The target was a bacterial SHOCT domain-containing protein.

Target sequence: MSILLLKLRGNPTLNRTIWPPELYIYDDLLTYRKRKWFVVREVTISYNQIAQATLHHSLLFAHLEIVTTGTDDLIVKYMGKKTGVRAKKILDQKLYHAHSKLHQEGEVDHSKMNVYEKGLNRYRELLNRGKITKKEYEKKKRDLLKRVE

Starting minibinder sequence: MRRLKRRFERLVRRFERLKEESDDEDAPDESMEEIVEILLDIMERVARRLEGRPRNRRAVRRIRYHIDRLRRYPNARNFAVAAEILYLALKEQ

Co-folded model of the target and the binder:
């Protein structure tokens, strides 16, 4: 369930189109929407697929460029400066968390103790909530120990 | 051209201060009247100086279009667009 944090679009006059590109910044993903006449292109990507977000300034407008790990980079040109700054701030926070989480999870995989502890805590919660039986809990615990080995 | 660029930069700073105090970009705005007239004067002067060169034909056409539009609808949004158009034209010089 995604929560919309910010919607932004390019100025139509400066982009020379009545259908400027739009970007929807959710708490867990991005949606980029561009219309050309009757064809609408929507691209949804998660924050871990974003290599970097760059805000370029013009005189009274801003451009947001999003470099992805895929083949298509996303750009929204000529948005309001204040909206661009807000977008960059949100994206920096989301990218920091996404990249730190991947780095942190890599360290956990490397150390193996944090992977085991996280998994065990999750299964403990399920047991306490009555979602799994004690037998299921012990089986999942054994499976986690095999993964750590 | 340097004097026009400096006058333009000061005008943009003045607009940005006014924008901090206003929420409605589309409505006519009395506080915008003076800065719109100054921008229109600068745009007209720049357009006349660029007209002498055929390579500037597109830039001059865009400037004059936004002069007309800003005169008709002197709101903050149209000011910002007109100013951006002028800025892009000046960068090409």
């Amino acid at each position: 369930m995604s929560i919309l944090l910010l919607k932004l679009r390019g100025n139509p006059t400066l982009n020379r189109t009545i259908w400027p590109p739009e970007l929807y910044i959710y708490d867990d993903l991005l949606t980029y929407r561009k219309r050309k006449w009757f064809v609408v292109r929507e691209v949804t990507i998660s924050y871990n697929q974003i290599a970097q977000a760059t805000l370029h300034h013009s005189l009274l407008f801003a451009h947001l460029e999003i470099v992805t790990t895929g083949t298509d980079d996303l750009i929204v040109k000529y948005m309001g400066k204040k909206t661009g700054v807000r977008a960059k701030k949100i994206l920096d926070q989301k990218l920091y968390h996404a990249h730190s989480k991947l780095h942190q999870e890599g360290e956990v995989d490397h150390s193996k103790m944090n992977v085991y502890e996280k998994g065990l805590n999750r299964y403990r919660e399920l047991l306490n909530r009555g979602k799994i039986t004690k037998k299921e809990y012990e089986k999942k615990k054994r499976d986690l120990l095999k993964r750590v080995e | 051209m340097r004097r026009l660029k400096r006058r333009f930069e000061r005008l943009v700073r003045r607009f940005e201060r006014l924008k901090e105090e206003s929420d409605d970009e589309d409505a006519p705005d009395e506080s915008m009247e003076e800065i719109v007239e100054i921008l229109l004067d600068i745009m007209e002067r720049v357009a006349r100086r660029l007209e002498g060169r055929p390579r500037n034909r597109r830039a001059v056409r865009r400037i004059r279009y936004h002069i007309d539009r800003l005169r008709r609808y002197p709101n903050a949004r149209n000011f910002a667009v007109a100013a951006e158009i002028l800025y892009l034209a000046l960068k090409e010089q």

All structures and binding effects described here were computed rather than measured, and they may be mistaken.

## Mutant 1: R62Q/V81L/L88I

In the starting design, which served as the first template, binder R62 lay against the like-charged R16 of the target, V81 rested on target T13 and L14, and L88 grazed target Y78. With R62Q/V81L/L88I, the binder was predicted to bind less strongly, and the template was kept. Q62 had no stable contact, L81 exchanged target T13 for F61 while retaining L14, and I88 settled against Y78. The lost packing may have outweighed both the new contacts and the relief of charge repulsion.

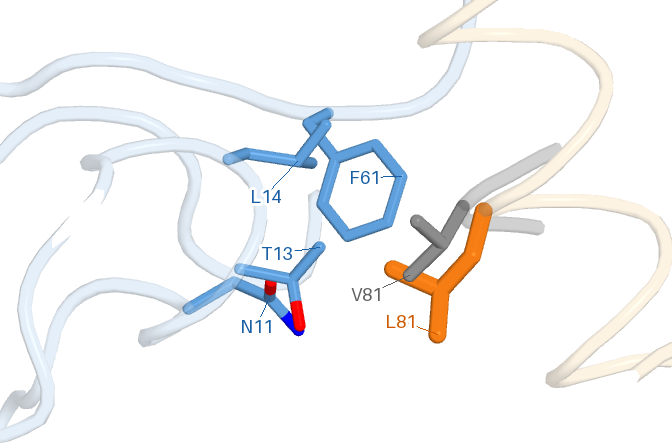
V81L beside target N11, T13, L14 and F61, with the old side chain in gray, the new one in orange and target residues in blue. These views use one predicted model apiece and draw its polar contacts as dashes; the discussion ignores those that don't recur across predictions.

## Mutant 2: F15K/E16D/E84T

Binder F15 and E16 both touched target L60, and E16 formed a salt bridge with target K81. Binder E84 lay against target L14, L59, F61 and Y78, hydrogen bonding to S58 and the backbone of L59 and L60. For F15K/E16D/E84T, the predicted outcome was a large loss of affinity. No reliable binding arrangement emerged. Threonine is probably too short to reproduce the glutamate's hydrogen bonds, although the other mutations could also have contributed.

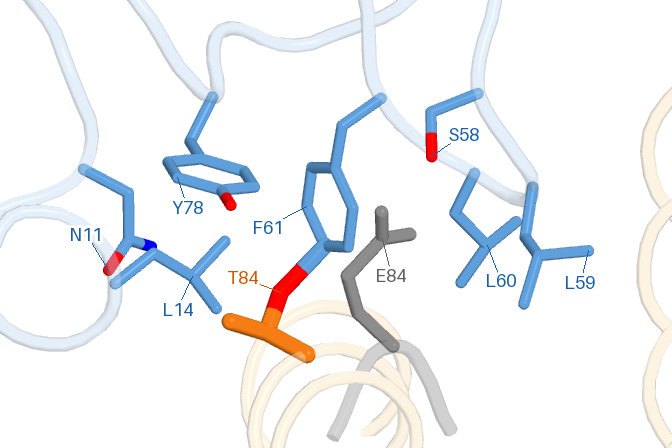
E84T with target N11, L14, S58, L59, L60, F61 and Y78.

## Mutant 3: F8H/V12A/L88D

On the binder's first helix, F8 contacted target L59 and V12 contacted both L59 and L60; on the fourth, L88 skimmed target Y78. When F8H/V12A/L88D was introduced, the computed verdict was severe impairment of binding. The binder could not be placed with confidence. All three replacements reduced hydrophobic surface, which plausibly left the target's two leucines poorly covered.

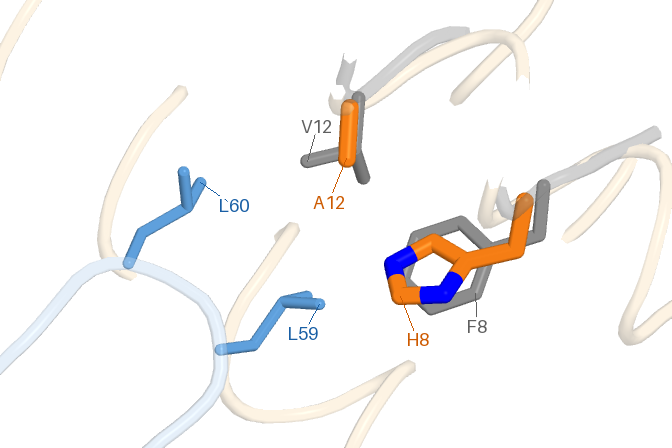
V12A and F8H, superimposed on the template's pose, with target L59 and L60.

## Mutant 4: A80Y/E84F/L88V

Binder A80 sat against target L60 and F61, one helical turn from the hydrogen-bonding E84, while L88 lay at the edge of target Y78. Carrying A80Y/E84F/L88V, the binder was expected to bind far less strongly. Its position on the target was uncertain. Two added aromatic rings may have crowded the target loop, and phenylalanine cannot supply the hydrogen bonds of a carboxylate.

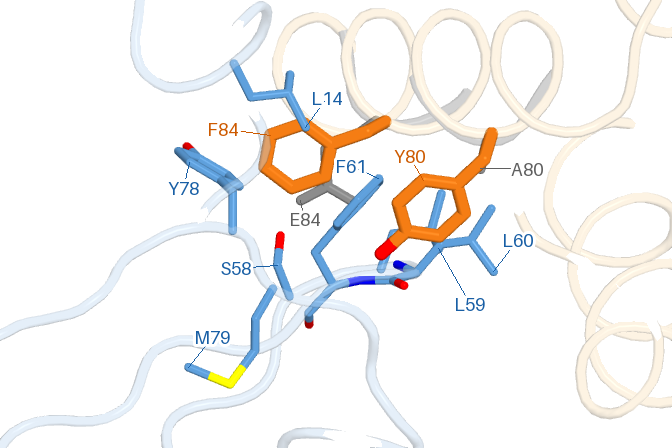
E84F and A80Y, overlaid on the template's pose, with target L14, S58, L59, L60, F61, Y78 and M79.

## Mutant 5: F8L/E84I/Y87L

Binder F8, E84 and Y87 all converged on target L59. The prediction for F8L/E84I/Y87L was a steep loss of affinity, with no dependable model of the complex. Hydrophobic character alone therefore seemed insufficient around this leucine; the reach of the aromatic rings, the polar bonds of the glutamate, or both were probably needed.

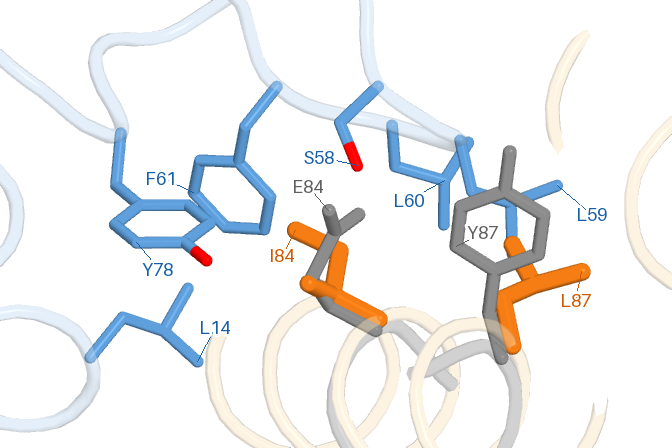
E84I and Y87L, placed in the template's pose, with target L14, S58, L59, L60, F61 and Y78.

## Mutant 6: E9R/H66Q/D68R

Binder E9 and D68 had no persistent contact with the target, and H66 only brushed target T13. When E9R/H66Q/D68R was introduced, predicted binding improved, and this mutant became the template. Q66 still brushed T13, neither arginine engaged the target steadily, and binder R62 lost its packing against target R16. These contacts did not explain the gain. Replacing two acids with arginines made the binder more positive, which might have acted indirectly.

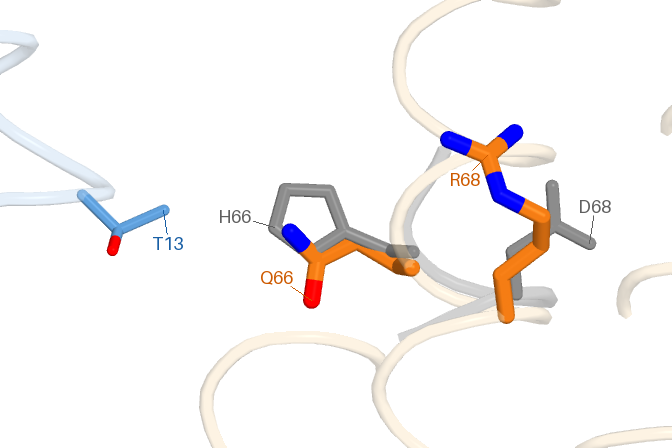
H66Q and D68R with target T13.

## Mutant 7: R9H/R69A/L88Y

In the new template, binder R69 formed a hydrogen bond with target T13, R9 had no regular target partner, and L88 lightly touched target Y78. With R9H/R69A/L88Y, the binder was predicted to bind less strongly. H9 and A69 made no lasting contacts, Y88 only grazed target S58 and Y78, and binder E84 lost its bond to the backbone of target L59. The missing hydrogen bonds offered a likely explanation.

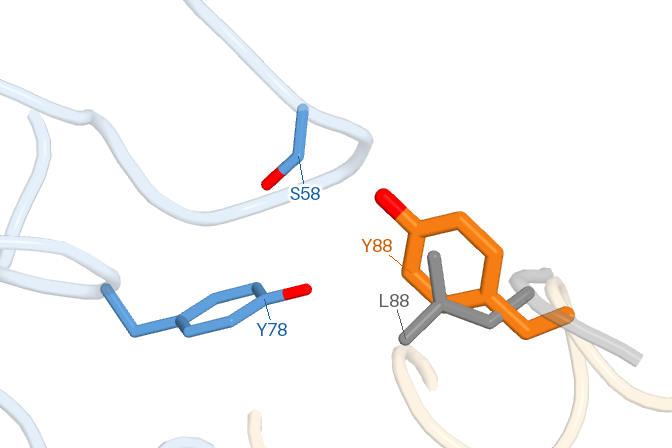
L88Y with target S58 and Y78.

## Mutant 8: V12I/A83I/E84L

Target L59 and L60 were contacted by binder V12, skimmed by A83 and held through their backbone by E84. For V12I/A83I/E84L, the computed outcome was a large drop in affinity. No convincing bound arrangement was found. Leucine removed the polar group at position 84, and the two isoleucines may have taken up space needed by the target loop.

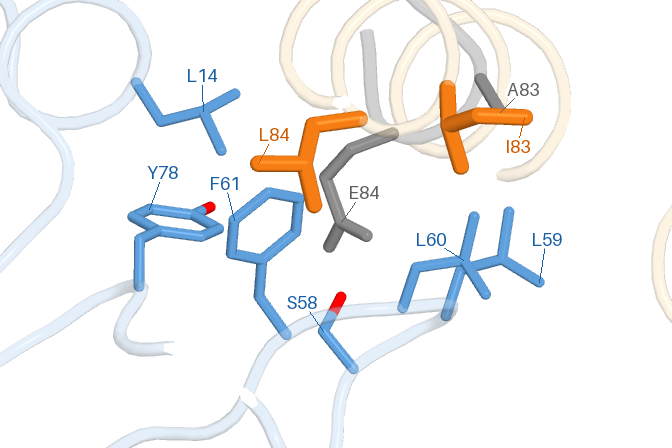
E84L and A83I, superimposed on the template's pose, with target L14, S58, L59, L60, F61 and Y78.

## Mutant 9: E16K/K19A/L40I

Binder E16 leaned on target L60 and paired with target K81, whereas K19 and L40 had no sustained target contact. Once E16K/K19A/L40I was introduced, the modelled verdict for binding was impairment. K16 preserved the packing on L60 but brought a positive charge close to K81; A19 and I40 remained unengaged. Turning an attraction into a repulsion was the most evident cause, though it was not tested alone.

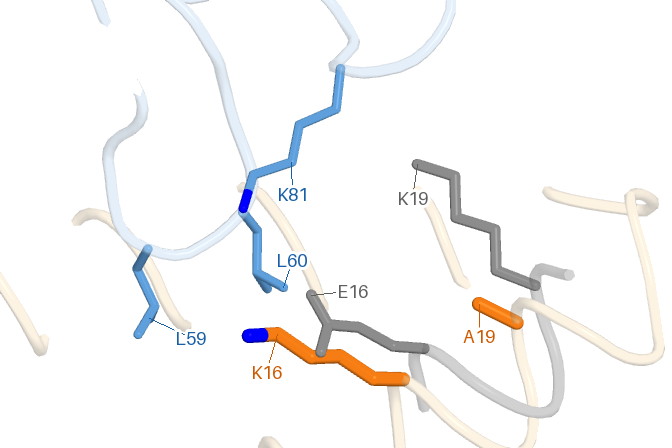
E16K and K19A with target L59, L60 and K81.

## Mutant 10: V12L/I85V/L88F

Binder V12 met target L59 and L60, I85 rested on target L14, and L88 just reached target Y78. With V12L/I85V/L88F, the binder was expected to bind much more weakly, and its placement became unreliable. Because all three positions stayed hydrophobic, the result suggested that side-chain size and shape mattered at one or more of them.

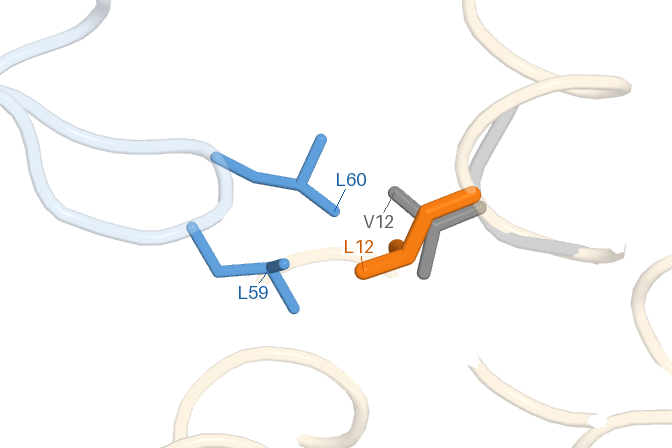
V12L, overlaid on the template's pose, with target L59 and L60.

## Mutant 11: E16Q/R69I/A80V

The template's E16 formed the salt bridge to target K81, its R69 bonded to target T13, and its A80 adjoined target L60 and F61. For E16Q/R69I/A80V, the predicted outcome was a large loss of affinity. Q16 kept L60 but not the salt bridge, and I69 had no stable contact. V80 still touched L60 and F61, yet binder V12 lost L60. The larger valine may have nudged the loop away from the first helix, compounding the polar losses.

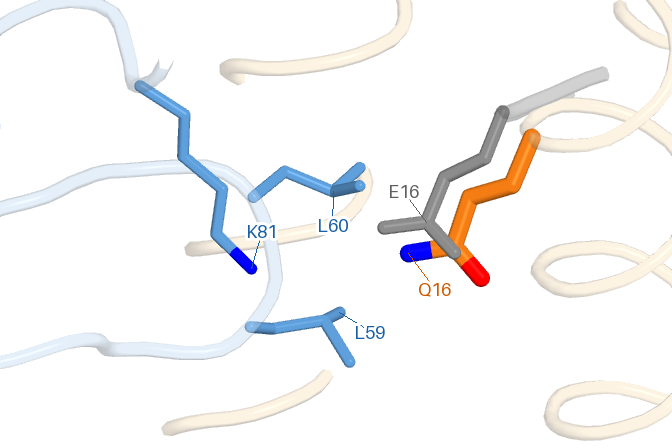
E16Q with target L59, L60 and K81.

## Mutant 12: E16V/R62H/E84D

Binder E16 engaged target L60 and K81, R62 lightly touched target T13, L14 and R16, and E84 bonded to the target loop from S58 to L60. When E16V/R62H/E84D was introduced, computed binding was severely impaired. The complex could not be modelled with confidence. Aspartate retains the charge of glutamate but is one methylene shorter, so reach may matter at position 84, although the accompanying mutations left this unproven.

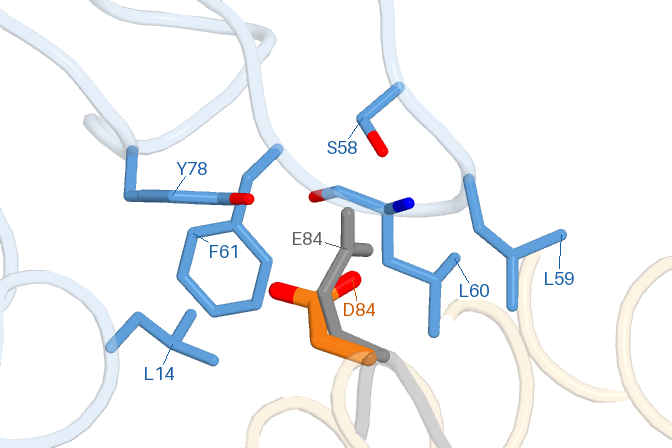
E84D, placed in the template's pose, with target L14, S58, L59, L60, F61 and Y78.

## Mutant 13: E16R/R58L/A80I

Binder E16 paired with target K81, binder R58 lay near the similarly charged target R16, and A80 abutted target L60 and F61. With E16R/R58L/A80I, the binder was predicted to bind far less strongly and had no well-defined position. Any benefit from removing one repulsion was presumably overwhelmed by a new one near K81, by extra bulk at position 80, or by both.

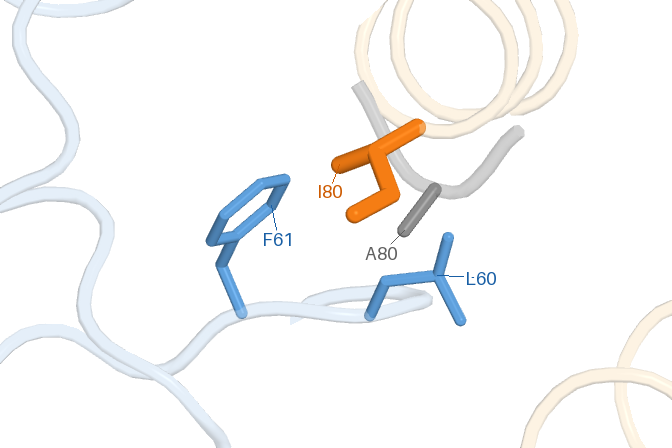
A80I with target L60 and F61.

## Mutant 14: R69L/A80L/E84R

Binder R69 hydrogen bonded to target T13, while A80 and E84 fitted against the target loop containing L60 and F61. The computed outcome for R69L/A80L/E84R was a sharp loss of affinity, without a trustworthy bound structure. The arginine side chain donates hydrogen bonds where glutamate accepts them, making it a probable mismatch for the loop's backbone amides. The two leucines may have added crowding and removed a polar contact.

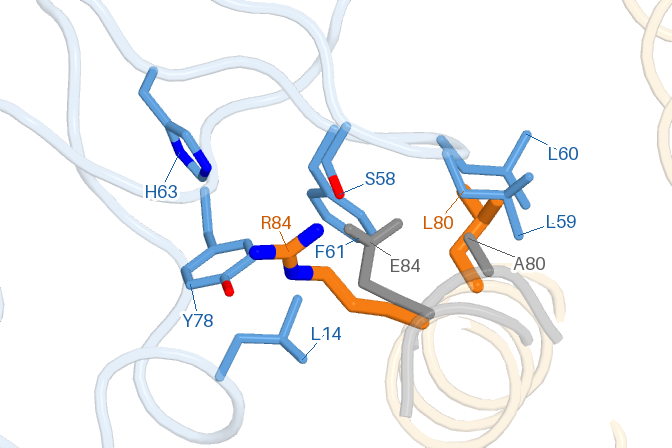
E84R and A80L, superimposed on the template's pose, with target L14, S58, L59, L60, F61, H63 and Y78.

## Mutant 15: R58D/A83W/L88F

Binder R58 was close to target R16, A83 made marginal contact with target L59 and L60, and L88 did so with target Y78. When R58D/A83W/L88F was introduced, the predicted verdict was severe impairment of binding. No credible placement resulted. An acid should be compatible with the target's arginine, so suspicion fell on the large rings, particularly a tryptophan where only a methyl group had faced the loop.

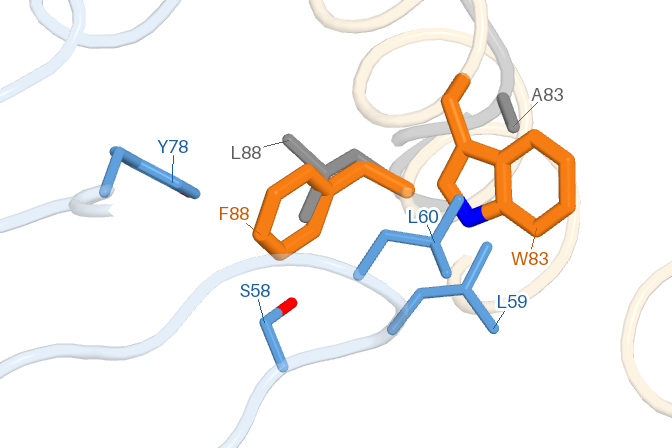
A83W and L88F, overlaid on the template's pose, with target S58, L59, L60 and Y78.

## Mutant 16: F8Y/R9V/A80N

Binder F8 lay against target L59 and A80 against target L60 and F61, while R9 had no consistent contact. With F8Y/R9V/A80N, the binder was expected to bind much less strongly, and its orientation was unresolved. A hydroxyl and an amide would be costly to bury against these nonpolar residues, and asparagine may also have been too large.

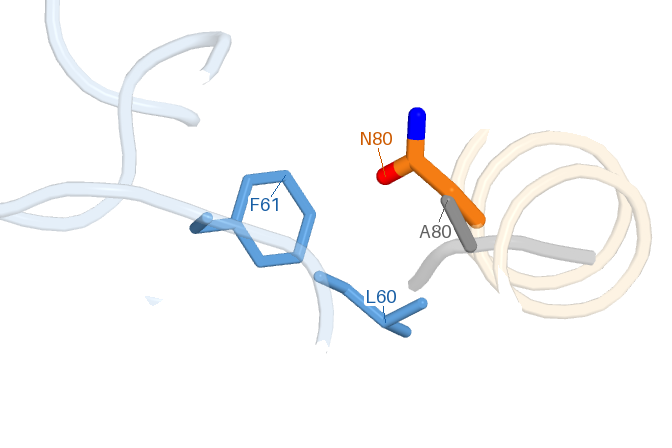
A80N with target L60 and F61.

## Mutant 17: F15Y/D29N/R58E

Binder F15 rested on target L60, D29 occupied a loop without steady target contact, and R58 held its positive charge near target R16. For F15Y/D29N/R58E, the predicted outcome was a gain of affinity, and this mutant became the template. Y15 retained L60, while N29 and E58 had no stable target partners. Binder R62 regained its packing on target R16, and binder E16 lost its salt bridge to target K81. Relief of repulsion near R16 was a plausible reason, but the three contributions could not be separated.

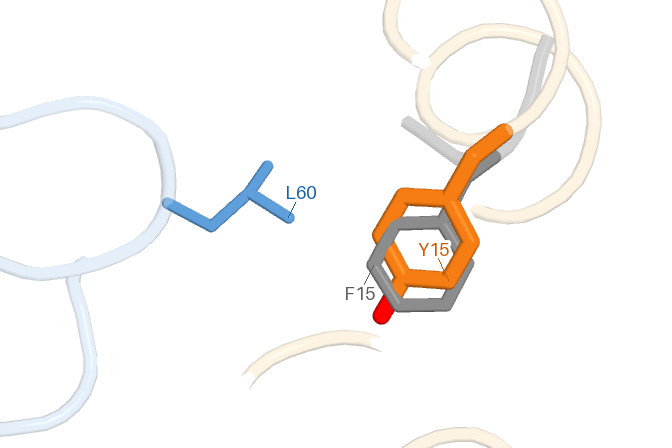
F15Y with target L60.

## Mutant 18: E84T/I85T/Y87V

On the binder's fourth helix, E84 bonded to target S58, L59 and L60, I85 contacted target L14, and Y87 covered target L59. When E84T/I85T/Y87V was introduced, modelled binding was greatly impaired, and the template was retained. The binder again lacked a reliable position. The three smaller side chains probably gave up both hydrogen bonding and hydrophobic packing along this helix.

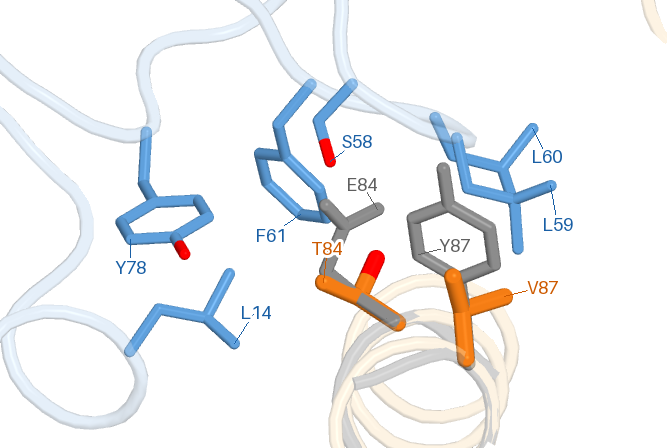
E84T and Y87V, placed in the template's pose, with target L14, S58, L59, L60, F61 and Y78.

## The resulting design and the target's preferences

The best design was mutant 17, which carried E9R/F15Y/D29N/R58E/H66Q/D68R relative to the starting binder and was predicted to bind far better, in a confidently modelled complex.

Final sequence: MRRLKRRFRRLVRRYERLKEESDDEDAPNESMEEIVEILLDIMERVARRLEGRPRNREAVRRIRYQIRRLRRYPNARNFAVAAEILYLALKEQ

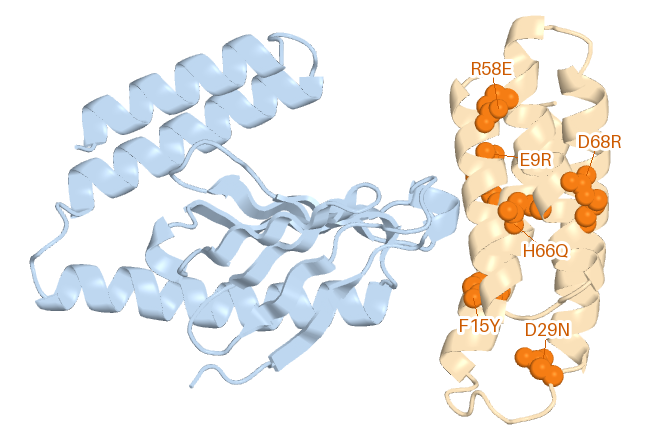
The whole final complex, with the target in pale blue, the binder in pale orange and side chains that differ from the start as orange spheres.

The predictions favored a binder that surrounded the target's S58 to F61 loop with closely fitted packing and one polar anchor. That anchor was glutamate at binder position 84, hydrogen bonded to target S58 and the backbone of L59 and L60. Beside it, position 80 was best left as alanine against target L60 and F61. Every mutant altering either position fared far worse, though neither was ever changed alone. The remaining packing came from aromatic binder residues at 8 and 87 on target L59, phenylalanine or tyrosine at 15 and glutamate at 16 on L60, valine at 12 on both leucines, and the branched V81 and I85 on target L14.

The predictions argued against adding bulk at binder positions 80 and 83, resizing the aliphatic contacts, or placing a positive charge at 16 near target K81, although the salt bridge there appeared dispensable. No mutant replacing binder R62, R69 or L88 helped. Both predicted gains preserved the central packing and mainly changed peripheral charges, in one case removing a positive charge near target R16.